Researcher: The target is an endonuclease from Pelagicoccus.

Target sequence: MQKITDYETSRLKAERVLGKLDLAAVFKSVFPDYENHYKSTEKEDRAGTDYFVNCRSGMRKVDIKLMLKKSPWIGSRCDNLPVEYWSVKERGIRGLEGDADYVIWLYADTLRAVCAPRKQLRNYIDRHRLEWTYFLSKGESRTRLCSGYEYTSTFFWVPAWEIEKIGGGILKVA

Starting minibinder: MTKEEFEERRRRFMEIFHNFLHNDGARDELPESALEEFAKQAKAHLRKGKSEEEFKKFMKEFRKKYAKKR

Computed backbone of the complex, before any changes:
């Protein structure tokens, strides 16, 4: 099935949703020494960082994967998270290659968050690619830019318990 | 089987699979064409509720059958 997402429409929807969320509460739950945060510029977003989070121990670069679907019940470890493999399959560009320190999958309805260190996650995928290939569901999405360029992203549907092995975890905000 | 029980089984099967291929070295012995059949049968073991012992035995028998094929 080919459904093509308009990049700009999708981006604007995500910005609108994020603008209404209590991100300070989310970041405080993820980083106990949280002080404040600010949104990246367009250039910094292209480099892979959505937010900069200032903590007493130092600044953290965060990439947010907004989950608009209904979150599973609190405490579930069975939810499947989309983890990008090819960001742009046609050009051989891998996901998770940006400069963020952490990736946060954030459920908009409950502010439940799953956090993983980006570089460790990227390396874990390579070490476990065959297991993921054979045991996990896969997905694709197609995106169209304003220029008319279309590209394919691929991803694995990864259970949260697998993400926990990487040093991430399920963090409940509500 | 509950969803939580199934997911724990999948987690353990994935760990067993990883160890077999990489720590036990089976990946170097199996041709690429055999890996596709291996994956199909491995997923079937998980889906059919086979035990971890049955899964480990399957993998050893599969390796014996396809090892040294080039």
């Amino acid at each position: 099935m080919q459904k093509i997402t308009d990049y700009e429409t999708s981006r604007l929807k995500a910005e609108r949703v994020l603008g209404k969320l209590d991100l300070a509460a989310v970041f405080k739950s993820v980083f106990p020494d949280y002080e404040n945060h600010y949104k990246s510029t367009e250039k910094e977003d292209r480099a892979g960082t959505d937010y900069f989070v200032n903590c007493r121990s130092g600044m953290r670069k965060v990439d947010i994967k907004l989950m608009l679907k209904k979150s599973p019940w609190i405490g579930s470890r069975c939810d499947n998270l989309p983890v990008e493999y090819w960001s742009v399959k046609e050009r051989g560009i891998r996901g998770l290659e940006g400069d963020a320190d952490y990736v946060i999958w954030l459920y908009a309805d409950t502010l439940r968050a799953v956090c993983a260190p980006r570089k460790q996650l990227r390396n874990y995928i390579d070490r476990h690619r065959l297991e993921w290939t054979y045991f996990l569901s896969k997905g694709e999405s197609r995106t169209r830019l304003c220029s008319g360029y279309e590209y394919t992203s691929t991803f694995f549907w990864v259970p949260a318990w697998e993400i926990e092995k990487i040093g991430g975890g399920i963090l409940k905000v509500a | 089987m509950t969803k939580e029980e199934f997911e724990e089984r999948r987690r353990r099967f994935m760990e067993i699979f990883h160890n077999f291929l990489h720590n036990d070295g089976a990946r170097d012995e199996l041709p690429e064409s055999a890996l596709e059949e291996f994956a199909k049968q491995a997923k079937a073991h998980l889906r059919k509720g086979k035990s971890e012992e049955e899964f480990k035995k399957f993998m050893k028998e599969f390796r014996k059958k396809y090892a040294k094929k080039r």

Modeller: All structures and outcomes here are computed predictions, untested by experiment.

Researcher: What do the binder substitutions K3D, E7R and L35R do?

Modeller: This mutant ranks lower than the start, which remains the current lead. K3 and E7, on helix 1, both rest against target C78, while L35 on helix 2 has no steady contact. The mutant cannot be placed reliably, so no single substitution can be blamed.

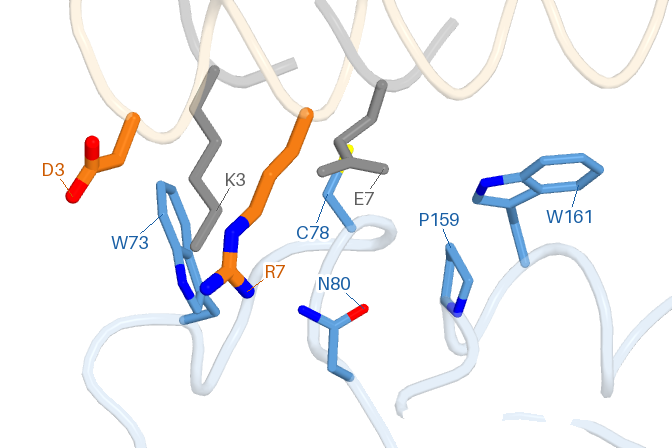
E7R and K3D near target W73, C78 and W161, with old side chains gray, new ones orange and target residues blue. These views use one predicted model apiece and draw its polar contacts as dashes; the text counts only contacts that most of the models share.

Researcher: And E7A, F13M and L46A?

Modeller: Binding is predicted to be weaker. In the current lead, E7 touches target C78, L46 lies against target F135, and F13 grazes that same ring. The alanines may remove useful packing, but the mutant's position is uncertain.

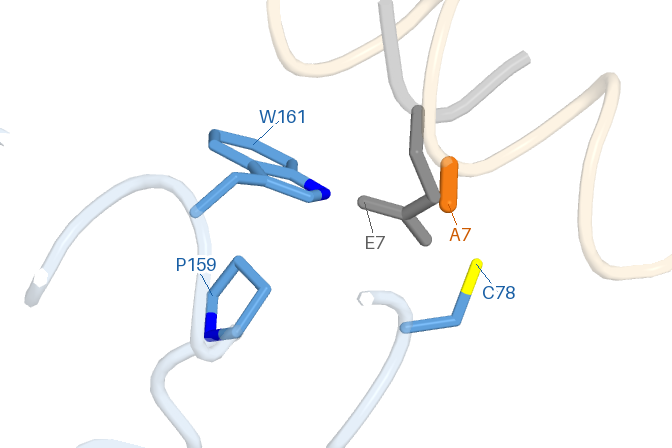
E7A beside target C78, P159 and W161.

Researcher: How about F13L, E15V and H18N?

Modeller: That mutant ranks far lower, with no dependable binding mode. Valine cannot keep E15's salt bridge to target K165. Asparagine replaces a ring that contacts target H128 and hydrogen-bonds to target E131, and leucine alters the light contact with target F135. Any of these could contribute.

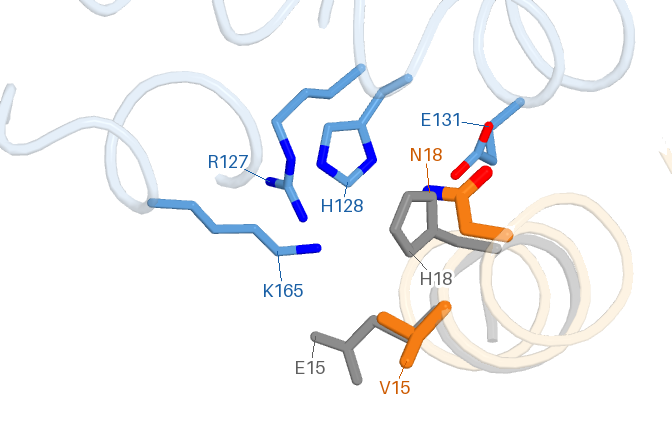
H18N and E15V overlaid on the earlier design's pose, near target H128, E131 and K165.

Researcher: What happens with H18T, Q41R and K48E?

Modeller: The mutant is predicted to bind more tightly and becomes the current lead. The smaller threonine keeps the hydrogen bond to target E131, while binder H22 takes over the contact with target H128. Positions 41 and 48 on helix 2 make no steady target contact before or after. The rearrangement is a plausible cause, though H18T is not tested alone.

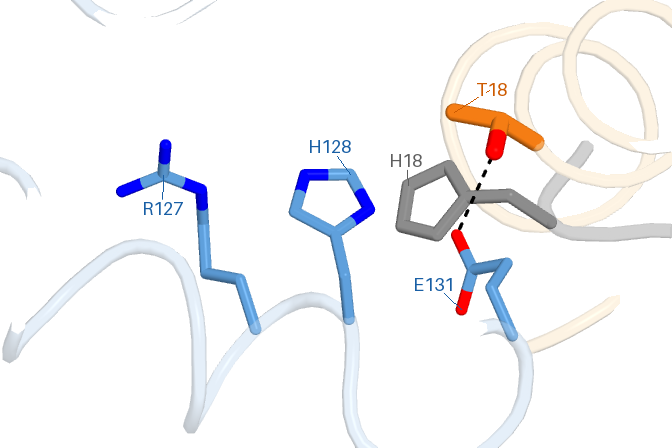
H18T with target R127, H128 and E131.

Researcher: On that background, what about F17M, E32L and A42R?

Modeller: Predicted binding is far weaker, and the placement is unreliable. In the current lead, F17 nestles against target L130, E131 and F135, A42 also meets F135, and E32 brushes target R129. Losing the ring or crowding in an arginine could disrupt this largely hydrophobic patch.

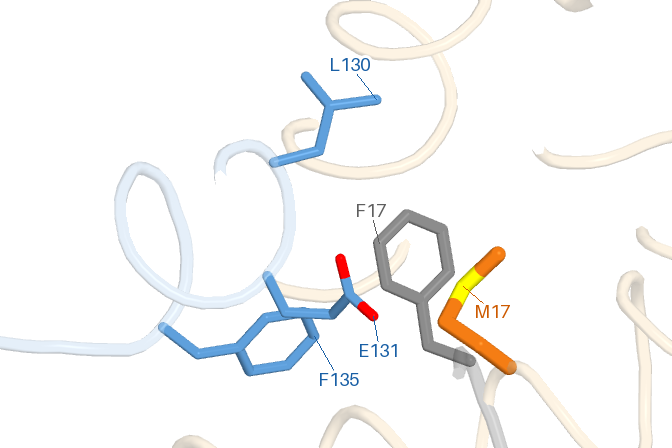
F17M superimposed on the earlier design's pose, with target L130, E131 and F135.

Researcher: How do E7F, R10Y and K43Q fare?

Modeller: They rank far lower, leaving no trustworthy pose. Beforehand, E7 skims target C78 and W161, R10 hydrogen-bonds to the backbone of target F135, and K43 leans on target Y134. A rigid tyrosine may be unable to reproduce arginine's bond, although the other substitutions could also matter.

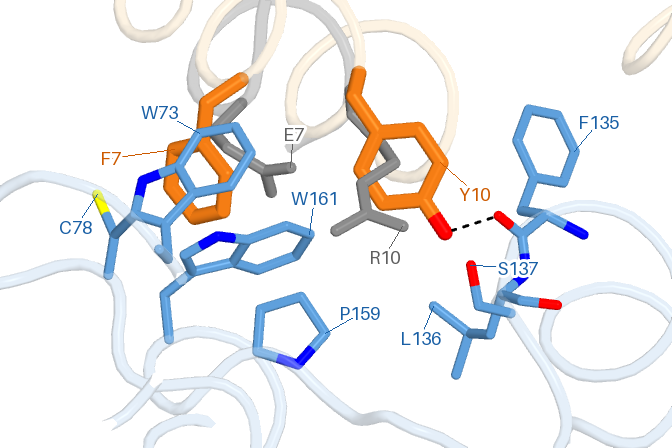
R10Y and E7F near target C78, F135 and W161.

Researcher: And M14F, E36Q and A39W?

Modeller: This mutant is expected to bind much more weakly. M14 fits among target E131, F135, L136 and W161. On helix 2, E36 hydrogen-bonds to target Y134 and A39 sits against it. Bulky rings may overfill spaces suited to flexible methionine and small alanine, but no clear pose emerges to show this.

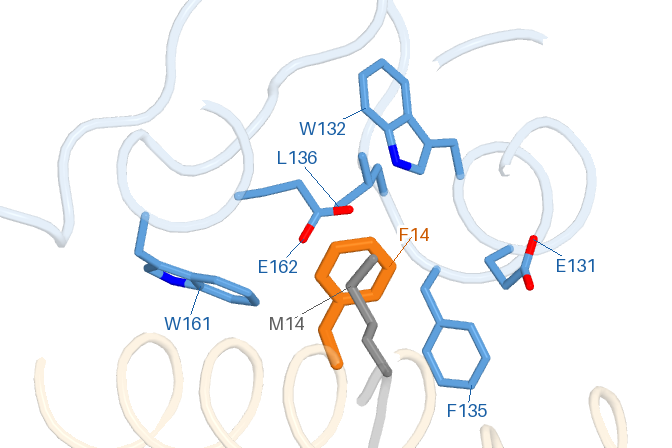
M14F amid target E131, F135, L136 and W161.

Researcher: What do E8Q and L21F give?

Modeller: A lower rank than the current lead. Position 8 has no steady target contact either way. L21 lies against target E131, whereas the phenylalanine meets target L130. That hydrophobic pairing looks reasonable, so the contacts do not readily explain the drop.

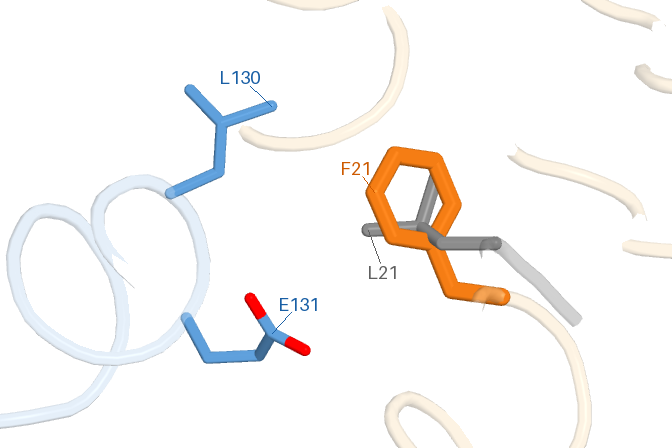
L21F beside target L130 and E131.

Researcher: What about R10I with F13L?

Modeller: Modelled binding is far weaker, with the binder's position unresolved. Isoleucine's side chain cannot donate R10's hydrogen bond to the backbone of target F135. F13 only grazes that residue, which makes R10I the likelier cause, but F13L also appears in an earlier mutant that ranks far lower.

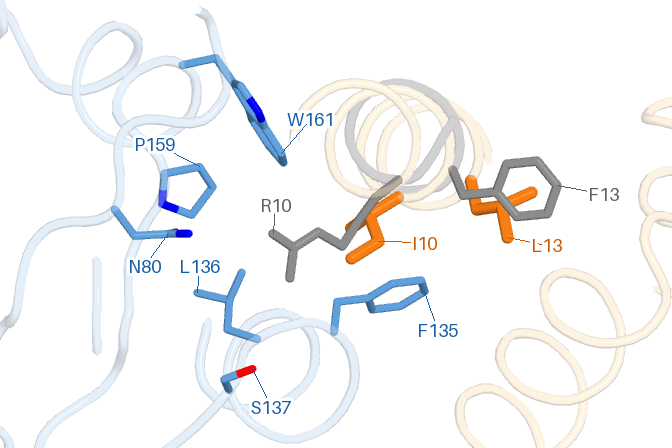
R10I and F13L laid over the earlier design's pose, near target F135, L136 and W161.

Researcher: And E15D with F62Y?

Modeller: This pair ranks higher and is carried into the current lead. E15 has no steady contact in the preceding lead, but D15 forms a salt bridge with target K165, recovering a pairing seen at the start. The shorter side chain may hold its charge in a better place. Position 62 on helix 3 still makes no steady target contact, and binder L35 gains one with target L130. Neither substitution is isolated.

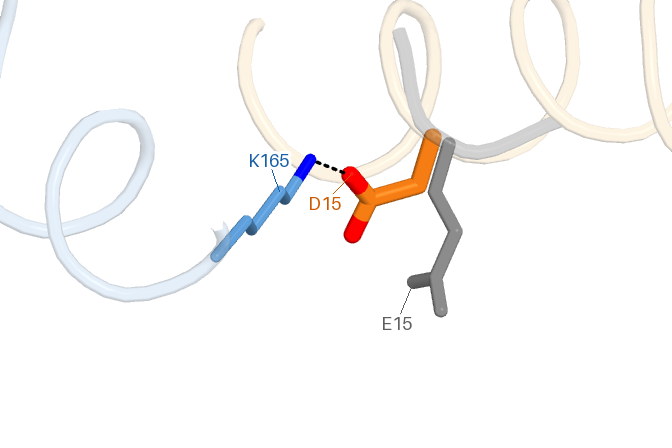
E15D with target K165.

Researcher: How does R10Y with R11L compare?

Modeller: It ranks far lower and cannot be positioned with confidence. The substitutions replace both the arginine bonded to target F135's backbone and the one lying against target W161. Every mutant lacking R10 drops steeply, suggesting that its reach and hydrogen bonding matter, though each carries other changes.

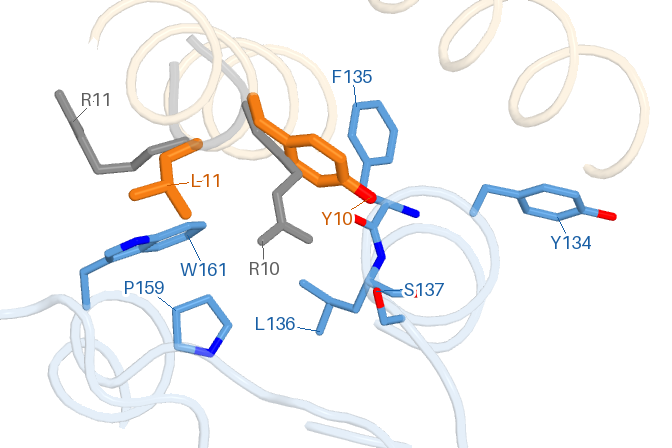
R10Y and R11L mapped onto the earlier design's pose, near target F135, L136 and W161.

Researcher: What comes of D15N, L21Y and R27H?

Modeller: The mutant is predicted to bind far more weakly. Neutral N15 reduces the salt bridge with target K165 to a hydrogen bond. Y21 meets target L130 where leucine skims target E131, and loop position 27 loses its faint contacts with target R127 and L130. Elsewhere, binder H22 leaves target H128 and bonds to the backbone of target R127, while binder E36 loses a salt bridge to target R129. Lost charge pairing may account for part of the fall.

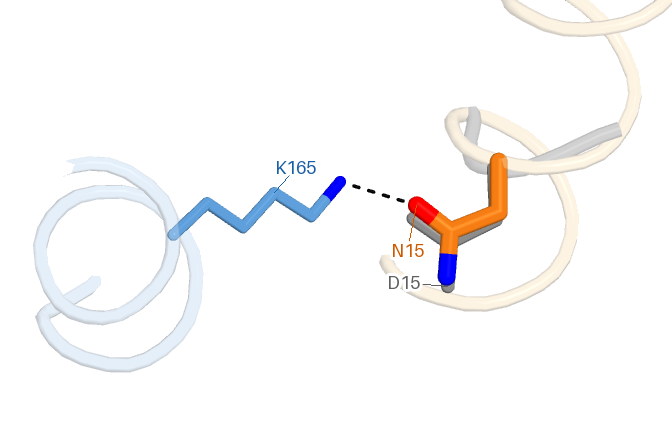
D15N with target K165.

Researcher: And R9L, T18S and H22E?

Modeller: Together they rank lower. Position 9 makes no steady target contact in either form. S18 keeps threonine's hydrogen bond to target E131 and adds one to target H128. E22 forms a salt bridge with target R127, replacing histidine's hydrogen bonds to R127, H128 and E131, while binder R27 gains bonds to target R127 and E131. Histidine's network may be worth more than these gains, but the contacts do not settle it.

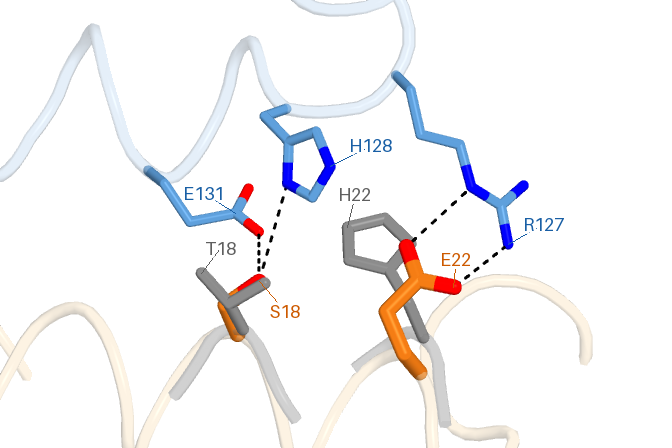
H22E and T18S with target R127, H128 and E131.

Researcher: What about L21F with K40R?

Modeller: Weaker binding is predicted. R40 rests on target Y134 just as lysine does. F21 trades a light touch on target E131 for packing against target L130, and binder A39 loses its own contact with L130. All mutants with a ring at position 21 reach L130 and rank lower, so that bulk may be unhelpful, though it is never added alone.

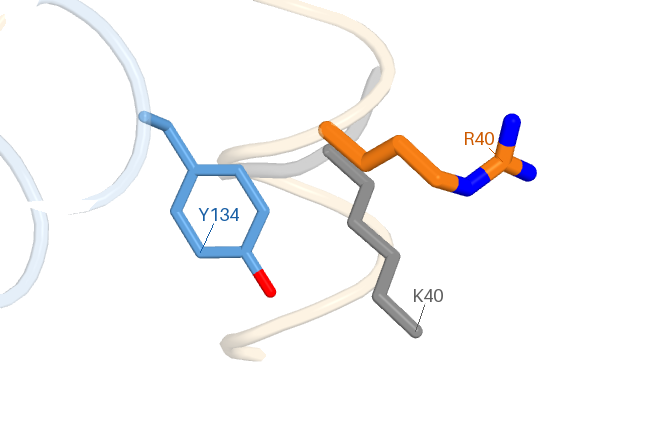
K40R beside target Y134.

Researcher: What does K43A do?

Modeller: It is predicted to bind more tightly and becomes the current lead. Lysine at this helix 2 position contacts target Y134, whereas alanine contacts both Y134 and F135. Binder R10 also gains packing against target W161, although binder M14 loses contact with target E131, and binder H22 with target H128. This substitution stands alone, so the gain is its own. A methyl group probably lets the helix settle against the aromatic pair better than a long, charged chain does.

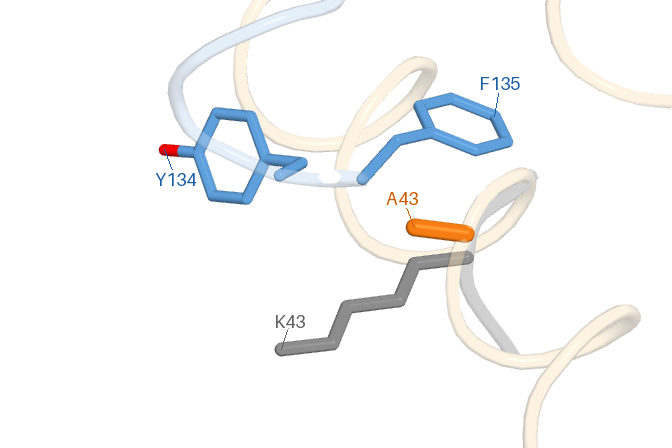
K43A with target Y134 and F135.

Researcher: Which design is best overall?

Modeller: The one carrying E15D, H18T, Q41R, K43A, K48E and F62Y. It ranks far higher than the start, and its interface is predicted with confidence.

Its sequence: MTKEEFEERRRRFMDIFTNFLHNDGARDELPESALEEFAKRAAAHLREGKSEEEFKKFMKEYRKKYAKKR

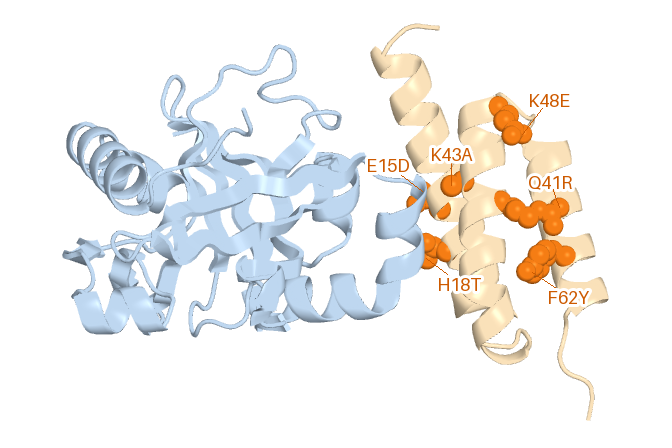
The whole final complex, with the target pale blue, the binder pale orange and side chains that differ from the start as orange spheres.

Researcher: What does this target want from a binder?

Modeller: The predictions favor close hydrophobic packing around target Y134, F135, L136 and W161. The binder supplies flexible M14, aromatic F17 and F55, and small alanines at 39 and 43, flanked by the long chains of R11 and K40.

Around that patch they favor specific polar partners: arginine at 10 for the backbone of target F135, aspartate at 15 for target K165, threonine at 18 and histidine at 22 for target E131, and glutamate at 36 for target R129 and Y134.

They argue against replacing R10, removing the negative charge at 15, putting rings at 14 or 21, and adding bulk at 39 or 42. Those cautions are inferred from combined substitutions, and only the preference for alanine over lysine at 43 rests on a single change.